Target, a halobacterial ribosomal protein N-acetylase of the acetyltransferase family: MFPERIETERLRLDRISHDTVDVFALHEFYSDGADVDEMFEYWDSSPHETVKETHDYVDEAERSWDEGDGAKYVIRPTDGEDGAGVIAGTTGLYPHWDKRLANLGIILGTRFWGRGYAGERADAILAVAFDRLDLELVVAAHIDGNEKSRKAIETYVDRYDGRYEGRLRNWLPLADTVADVHRYTISRDEYVAATDR

Starting binder, an 88-residue minibinder: MEDDERVRAIVAELAERLRERGEGRKSLYSNVEFLAENGPSDPERMRRSLERYIAQYRREAAAEGIDLASDPELEAELARYRERLARR

Predicted complex (target, then binder):
Amino acid sequence: MFPERIETERLRLDRISHDTVDVFALHEFYSDGADVDEMFEYWDSSPHETVKETHDYVDEAERSWDEGDGAKYVIRPTDGEDGAGVIAGTTGLYPHWDKRLANLGIILGTRFWGRGYAGERADAILAVAFDRLDLELVVAAHIDGNEKSRKAIETYVDRYDGRYEGRLRNWLPLADTVADVHRYTISRDEYVAATDR
Amino acid sequence: MEDDERVRAIVAELAERLRERGEGRKSLYSNVEFLAENGPSDPERMRRSLERYIAQYRREAAAEGIDLASDPELEAELARYRERLARR
């Protein structure tokens, strides 16, 4: 169903599992506070205080993968990039099969911001969603006020002539508040037109 | 004794000392225990991980406004074990 490894020009996405990811290295990423606000319709990017939390996160990633509920990857820059081989972030594809759509998600460590990695990984994951999984729509979203995520999402959504759908009030519960979320979509027809498929 | 066996034994001893102090030291106690039970075989990675967990605990305490000097016994224990781990 989901590919275990996805390669792009500058990135390698490896499935999150106990066989492929060192839980101590992943905890280093999640405990240092990956400071990219990302928009998930589906999950939570809170820091992991304990390695046990990261271990449980990997268990859940394996279960979700096996059940088809979501694919989670670590992002590693390839040779030639500053930080090659380091966990630069995590990303995912979260299908809602009954709606024939999937949500995207990404967290990037602050060291890796501003390199175009969010868009580069999005291009590869769109190909999985539309070409491999035969879905009809992909959803990206960001919390209101997150300018870095907004710029990244707008850039790749505009590249596919996708759609800004609006500001969803009270959409995302956070620890001490509730956030508004901005929703963007790319349809299969838009993807096909943009890629001449 | 090999350095990896020595380092692992020292971390395991620290984990036991922290357990004896009781609960409530969320990240530090849990992380040192996890490291003792599941840590990598490379002793330098073990040393580096312990330093990271101590640093993480200190950042968390600072964010909550907790004065580390209010628990001088814990700070003394951490200093003793860090010194033991630094020796080859």

The site on the target comprised helix residues Val23, Phe24, His27, Glu28, Ser31, Asp32, Val51, Lys52 and His55, and loop residues Asp22, His48, Glu49 and Thr50. The binder faced it mainly with helices 2 and 3, and every edit below was to the binder. All structures and binding outcomes here were computed, and none came from an experiment.

## Step 1: Ser30Asp, Glu60Gln

Ser30 in helix 2 rested on target Thr50, and Glu60 in helix 3 lay near the like-charged target Glu49. The pair's predicted effect: probable impairment. Asp30 and Gln60 only grazed those partners, and binder Arg52 lost its salt bridge to target Glu28. Those losses may have outweighed any relief from repulsion. The starting design remained the running best.

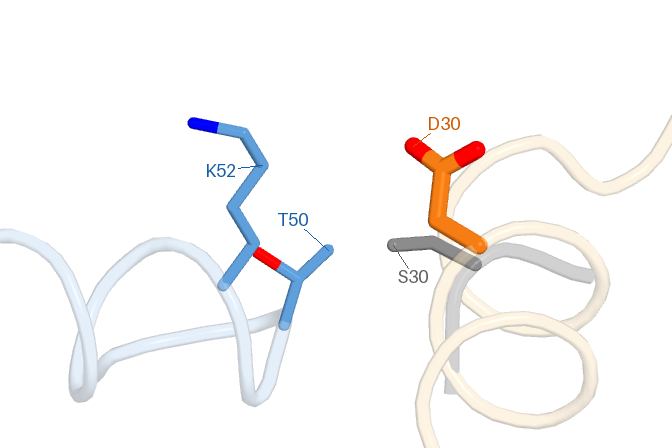
Ser30Asp beside target Thr50 and Lys52, with the old side chain gray, the new one orange and target residues blue. Only one of the repeated predictions is pictured each time, with dashes for its possible hydrogen bonds; the description keeps to bonds found in a majority of the models.

## Step 2: Ser27Ala, Ser49Val

Ser27 in helix 2 lay against target Glu49, while Ser49 in helix 3 had no stable partner. This variant was predicted to bind better. Ala27 kept its contact, and Val49 reached target Phe24. Binder Phe34 also gained target Val23, and Arg52 hydrogen-bonded to the Phe24 backbone. Nonpolar cover for the Phe24 ring plausibly helped, though neither edit was tested alone. Both were carried forward.

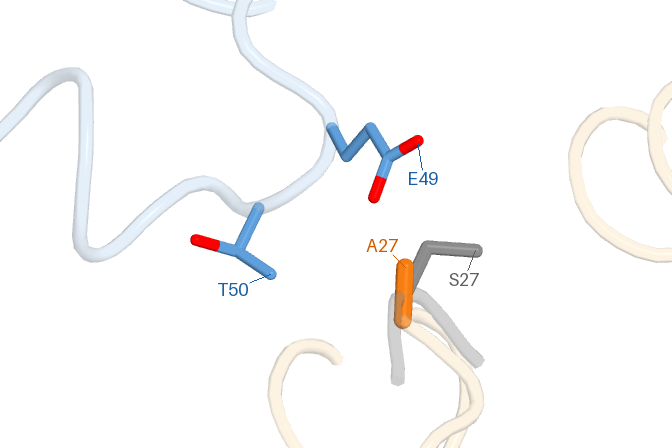
Ser27Ala beside target Glu49 and Thr50.

## Step 3: Arg25Pro, Tyr53Phe, Ala69Pro

Tyr53 in helix 3 packed against target His27 and Val51; Arg25 and Ala69 sat in loops without lasting target contact. Predicted consequence: strengthened binding. Phe53 kept both partners and added Phe24, while the prolines stayed off the target. Losing the hydroxyl may have suited this nonpolar patch, and the prolines may have stiffened their loops. All three edits joined the running best.

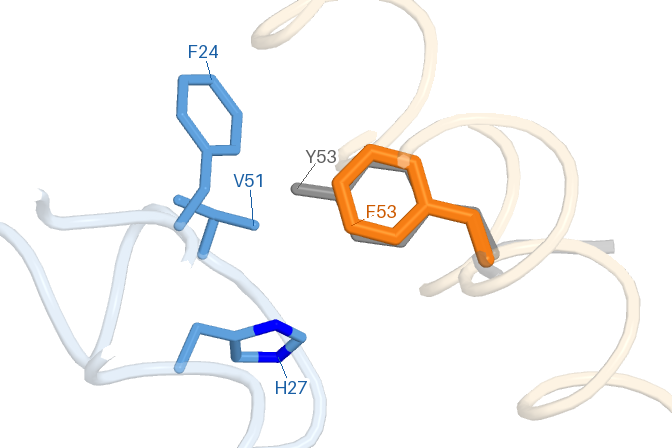
Tyr53Phe among target Phe24, His27 and Val51.

## Step 4: Asn31Ile, Val49Ser, Arg52Thr

Asn31 in helix 2 hydrogen-bonded to the backbone of target Glu49 and Val51 and touched Thr50. Val49 covered target Phe24. Arg52 in helix 3 bonded to target His27 and the Phe24 backbone, and leaned on Glu28. Modelled effect on the target: probable severe impairment. No reliable pose emerged, perhaps because isoleucine cannot make side-chain hydrogen bonds, threonine lacks arginine's reach and serine offers little nonpolar surface.

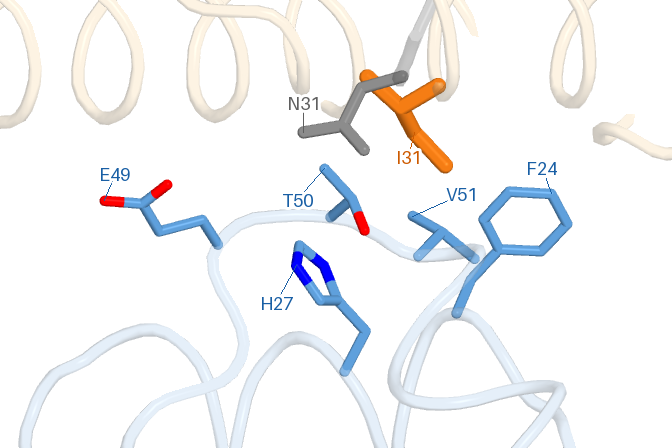
Asn31Ile overlaid on the running best's pose, with target Glu49, Thr50 and Val51.

## Step 5: Ala27Gly, Ser30Arg, Pro40Ile

In the running best, Ala27 only brushed target Glu49 and Thr50, and Ser30 brushed Thr50 and Lys52. Pro40, in the loop after helix 2, lay on target Phe24. The variant was predicted to bind far worse, and its placement was uncertain. Glycine could have loosened the helix, arginine could have repelled target Lys52, and isoleucine could have reshaped the loop.

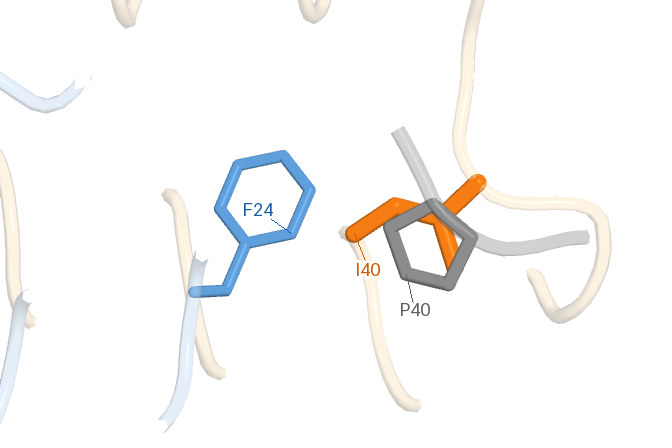
Pro40Ile overlaid on the running best's pose, with target Phe24.

## Step 6: Ala27Ser, Asn38Arg, Arg45Val

Ala27 lightly touched target Glu49 and Thr50, Asn38 in helix 2 grazed target Phe24, and Arg45 in helix 3 formed a salt bridge with target Asp22. Computed consequence: greatly weakened binding. Ser27 packed against Glu49 and Arg38 hydrogen-bonded to target His55, but Val45 had no partner and binder Phe34 lost Val23. The new contacts apparently could not replace the salt bridge and lost packing.

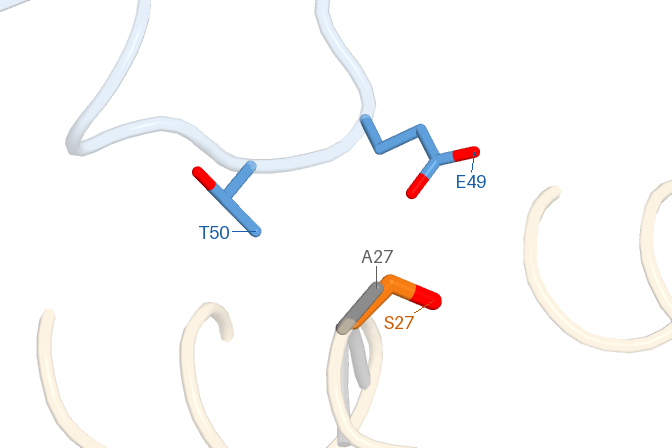
Ala27Ser beside target Glu49 and Thr50.

## Step 7: Gly39Lys, Arg52Lys

Loop residue Gly39 skimmed target Phe24, and Arg52 engaged target Phe24, His27 and Glu28. Predicted effect of the two lysines: probable severe impairment. The complex had no dependable arrangement. Lysine kept the charge at 52 but lacked arginine's broad, branched hydrogen-bonding group, and the loop may have needed glycine's flexibility at 39.

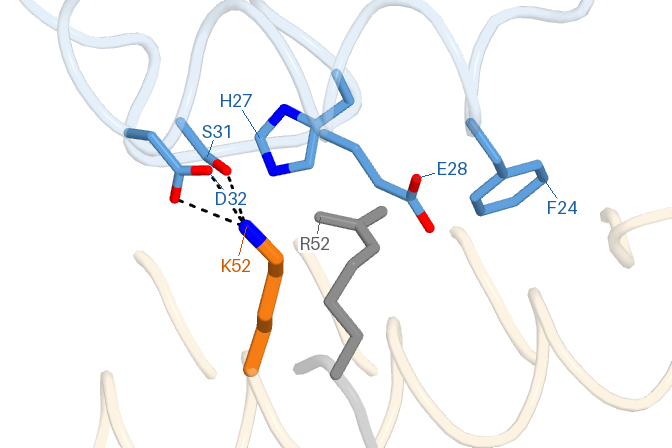
Arg52Lys with target Phe24, His27 and Glu28.

## Step 8: Phe34Tyr, Phe53Tyr, Gln56Arg

Phe34 in helix 2 nestled among target Val23, Phe24, Val51 and His55, and Phe53 met Phe24, His27 and Val51. Gln56 in helix 3 hydrogen-bonded to the target Glu49 backbone. This variant was expected to bind worse. Tyr34 added target Lys52 and a bond to His55, and Arg56 bonded to His27, but Tyr53 kept only Val51. Binder Asn31 lost its bond to Glu49, and Arg52 lost both of its hydrogen bonds. The new polar groups seemed to disrupt more than they supplied.

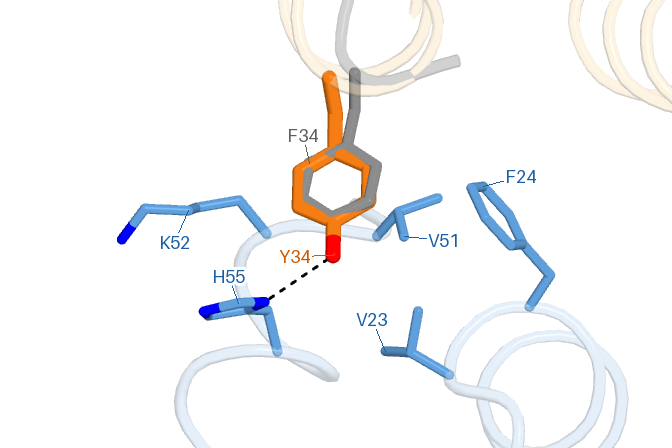
Phe34Tyr among target Val23, Phe24, Val51, Lys52 and His55.

## Step 9: Leu35Met, Asn38Leu

Leu35 in helix 2 pressed on target Phe24, which Asn38 only skimmed. Modelled consequence: weakened binding. Leu38 now packed against that ring, but Met35 hardly reached it, and binder Phe34 lost both Val23 and Phe24. The fit around the ring probably mattered more than extra hydrophobicity.

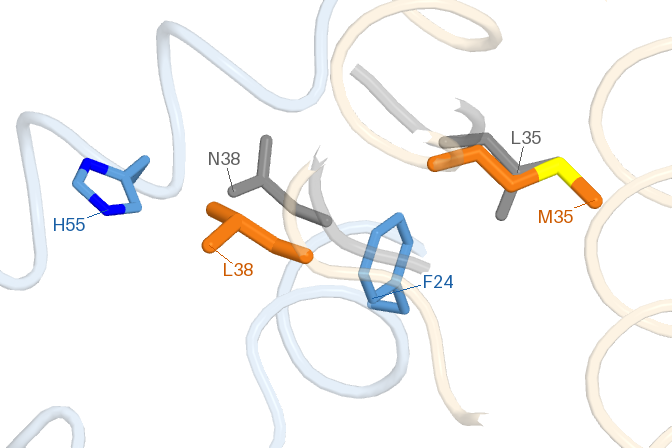
Asn38Leu and Leu35Met near target Phe24 and His55.

## Step 10: Phe34Tyr, Pro40Tyr, Gln56Tyr

Phe34 and Pro40 both contacted target Phe24, and Gln56 held the target Glu49 backbone. Computed effect of the three tyrosines: probable severe impairment. No trustworthy pose resulted. Tyr34 had been accommodated in step 8, so the bulky rings at 40 and 56 were the likelier obstacles.

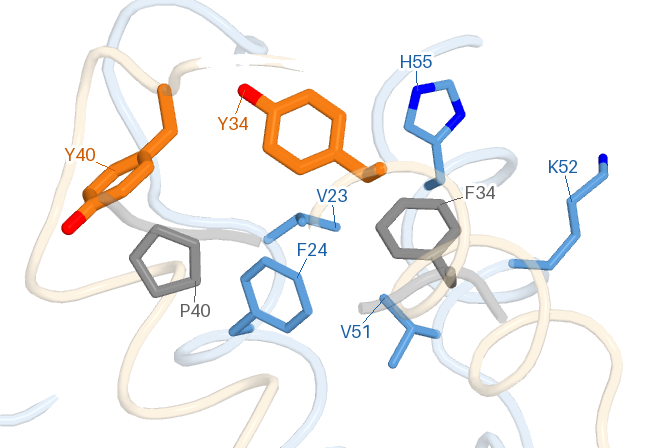
Phe34Tyr and Pro40Tyr overlaid on the running best's pose, with target Val23, Phe24, Val51 and His55.

## Step 11: Phe34Asp, Leu35Lys

Phe34 spanned target Val23, Phe24, Val51 and His55, with Leu35 alongside on Phe24. The variant was predicted to bind much worse and could not be placed with confidence. Burying two charges against this largely nonpolar surface would probably have been costly.

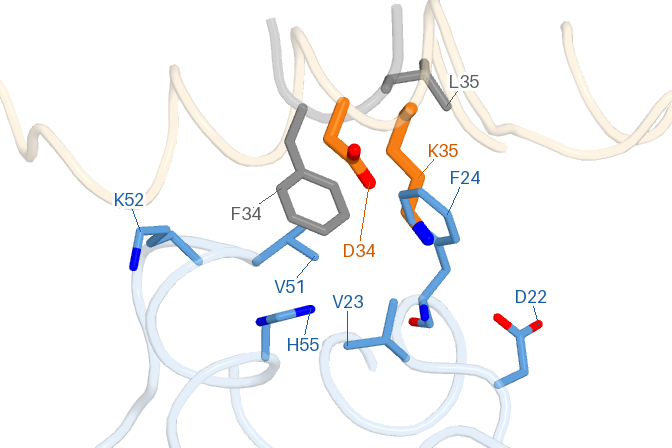
Phe34Asp and Leu35Lys overlaid on the running best's pose, with target Val23, Phe24, Val51 and His55.

## Step 12: Ser30Asp, Leu35Val, Phe53Glu

Ser30 grazed target Thr50 and Lys52, Leu35 met Phe24, and Phe53 covered Phe24, His27 and Val51. Predicted consequence: sharply weakened binding. The pose became uncertain. Glutamate likely suited the nonpolar patch poorly, and valine may have been too short for Phe24. Asp30 had also appeared in step 1, again with other edits, so its role stayed unclear.

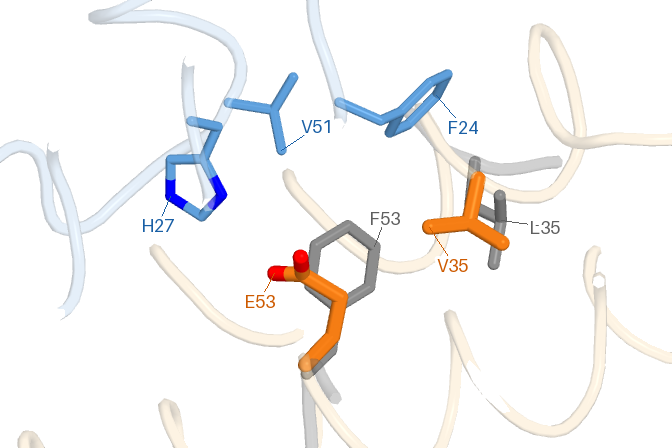
Phe53Glu and Leu35Val near target Phe24, His27 and Val51.

## Step 13: Gln56Met, Arg59Trp

Gln56 bonded to the target Glu49 backbone, and Arg59 in helix 3 just reached target Asp32. Modelled effect on the target: probable impairment. Met56 lay against target His27 and Ser31 instead, and Trp59 found no steady partner. Binder Arg52 lost its hydrogen bonds, and Phe53 lost His27. As in step 8, a replacement at 56 that contacted His27 may have displaced its neighbours.

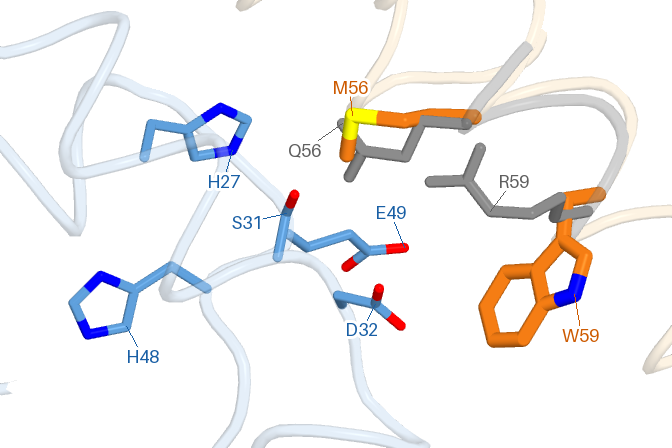
Gln56Met and Arg59Trp near target His27, Ser31, Asp32 and Glu49.

## Step 14: Asn38Val, Arg52Tyr, Glu60Asp

Asn38 brushed target Phe24, Arg52 bonded to His27 and the Phe24 backbone, and Glu60 sat near target Glu49. This variant was computed to bind far worse. Val38 stayed marginal and Asp60 had no stable contact. Tyr52 touched target Glu28 and bonded to Ser31, while binder Phe34 lost Val23 and Phe53 lost His27. Giving up arginine's charge and original bonds was a plausible cause.

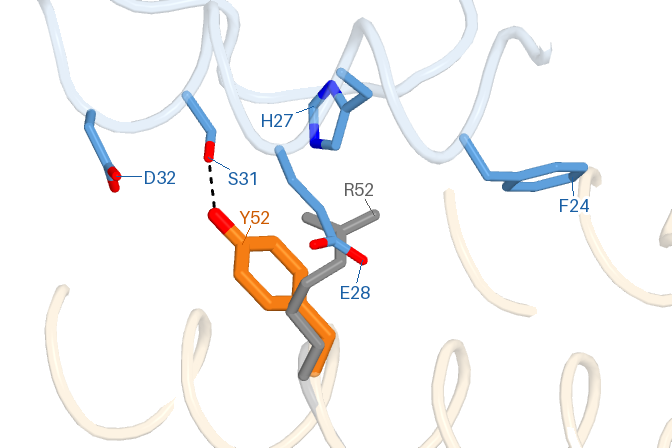
Arg52Tyr with target Phe24, His27, Glu28 and Ser31.

## Step 15: Asn38Ser, Phe53Asn

Asn38 made only slight contact with target Phe24, whereas Phe53 lay across Phe24, His27 and Val51. Expected consequence: greatly weakened binding. No convincing pose was found. A small polar side chain at 53 probably left the patch uncovered, although Ser38 could have contributed.

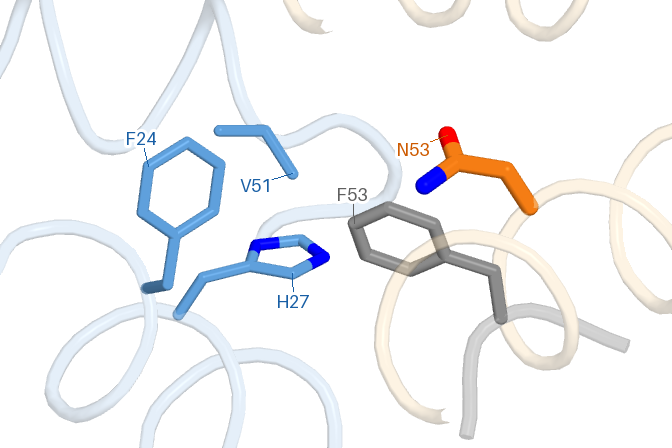
Phe53Asn among target Phe24, His27 and Val51.

## Step 16: Asn38Gln, Pro40Ile

Asn38 skimmed target Phe24, and Pro40 rested on it. Predicted effect on the target: probable severe impairment. As with Ile40 in step 5, the binder had no reliable placement. This suggested that proline shaped the loop against Phe24, though it was never changed alone.

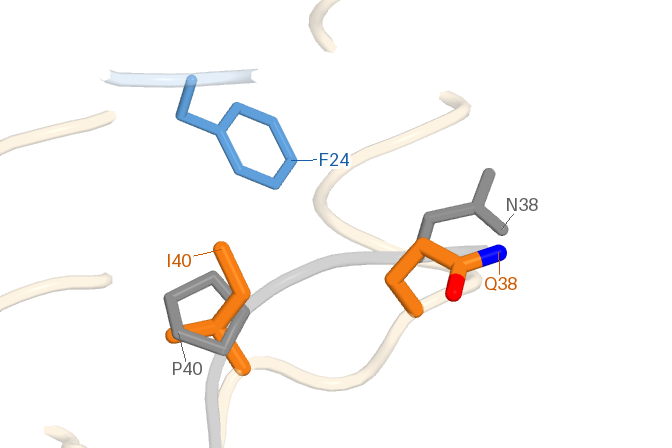
Pro40Ile and Asn38Gln overlaid on the running best's pose, with target Phe24.

## What the predictions favored

The overall best came from step 3 and carried Arg25Pro, Ser27Ala, Ser49Val, Tyr53Phe and Ala69Pro. It had a confidently modelled interface and was predicted to bind far better than the start.

Final binder: MEDDERVRAIVAELAERLRERGEGPKALYSNVEFLAENGPSDPERMRRVLERFIAQYRREAAAEGIDLPSDPELEAELARYRERLARR

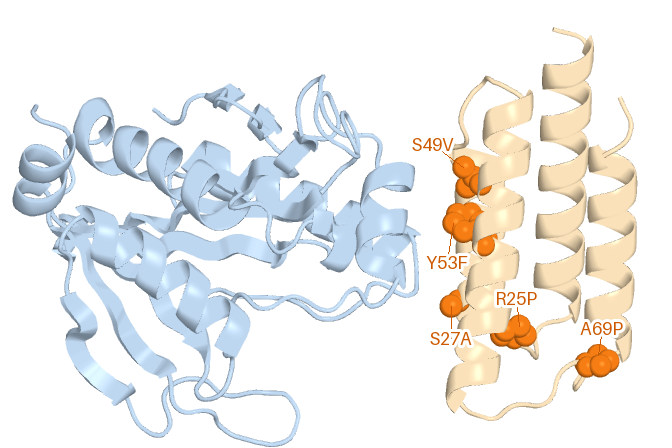
The final complex, with the target pale blue, the binder pale orange and side chains that differ from the start as orange spheres.

The predictions favored close nonpolar packing around target Phe24 and Val51: phenylalanine at binder positions 34 and 53, leucine at 35, proline at 40 and valine at 49. Around that core they favored specific polar partners, with binder Asn31 and Gln56 holding the target backbone near Glu49, Arg45 pairing with Asp22, and Arg52 reaching His27 and the Phe24 backbone.

Edits always came in groups, so these preferences were inferences. On that evidence, the changes to avoid were charged or polar side chains in the core, replacing Gly39 or Pro40 in the loop, and trading the hydrogen bonds of Arg52 or Gln56 for new contacts nearby.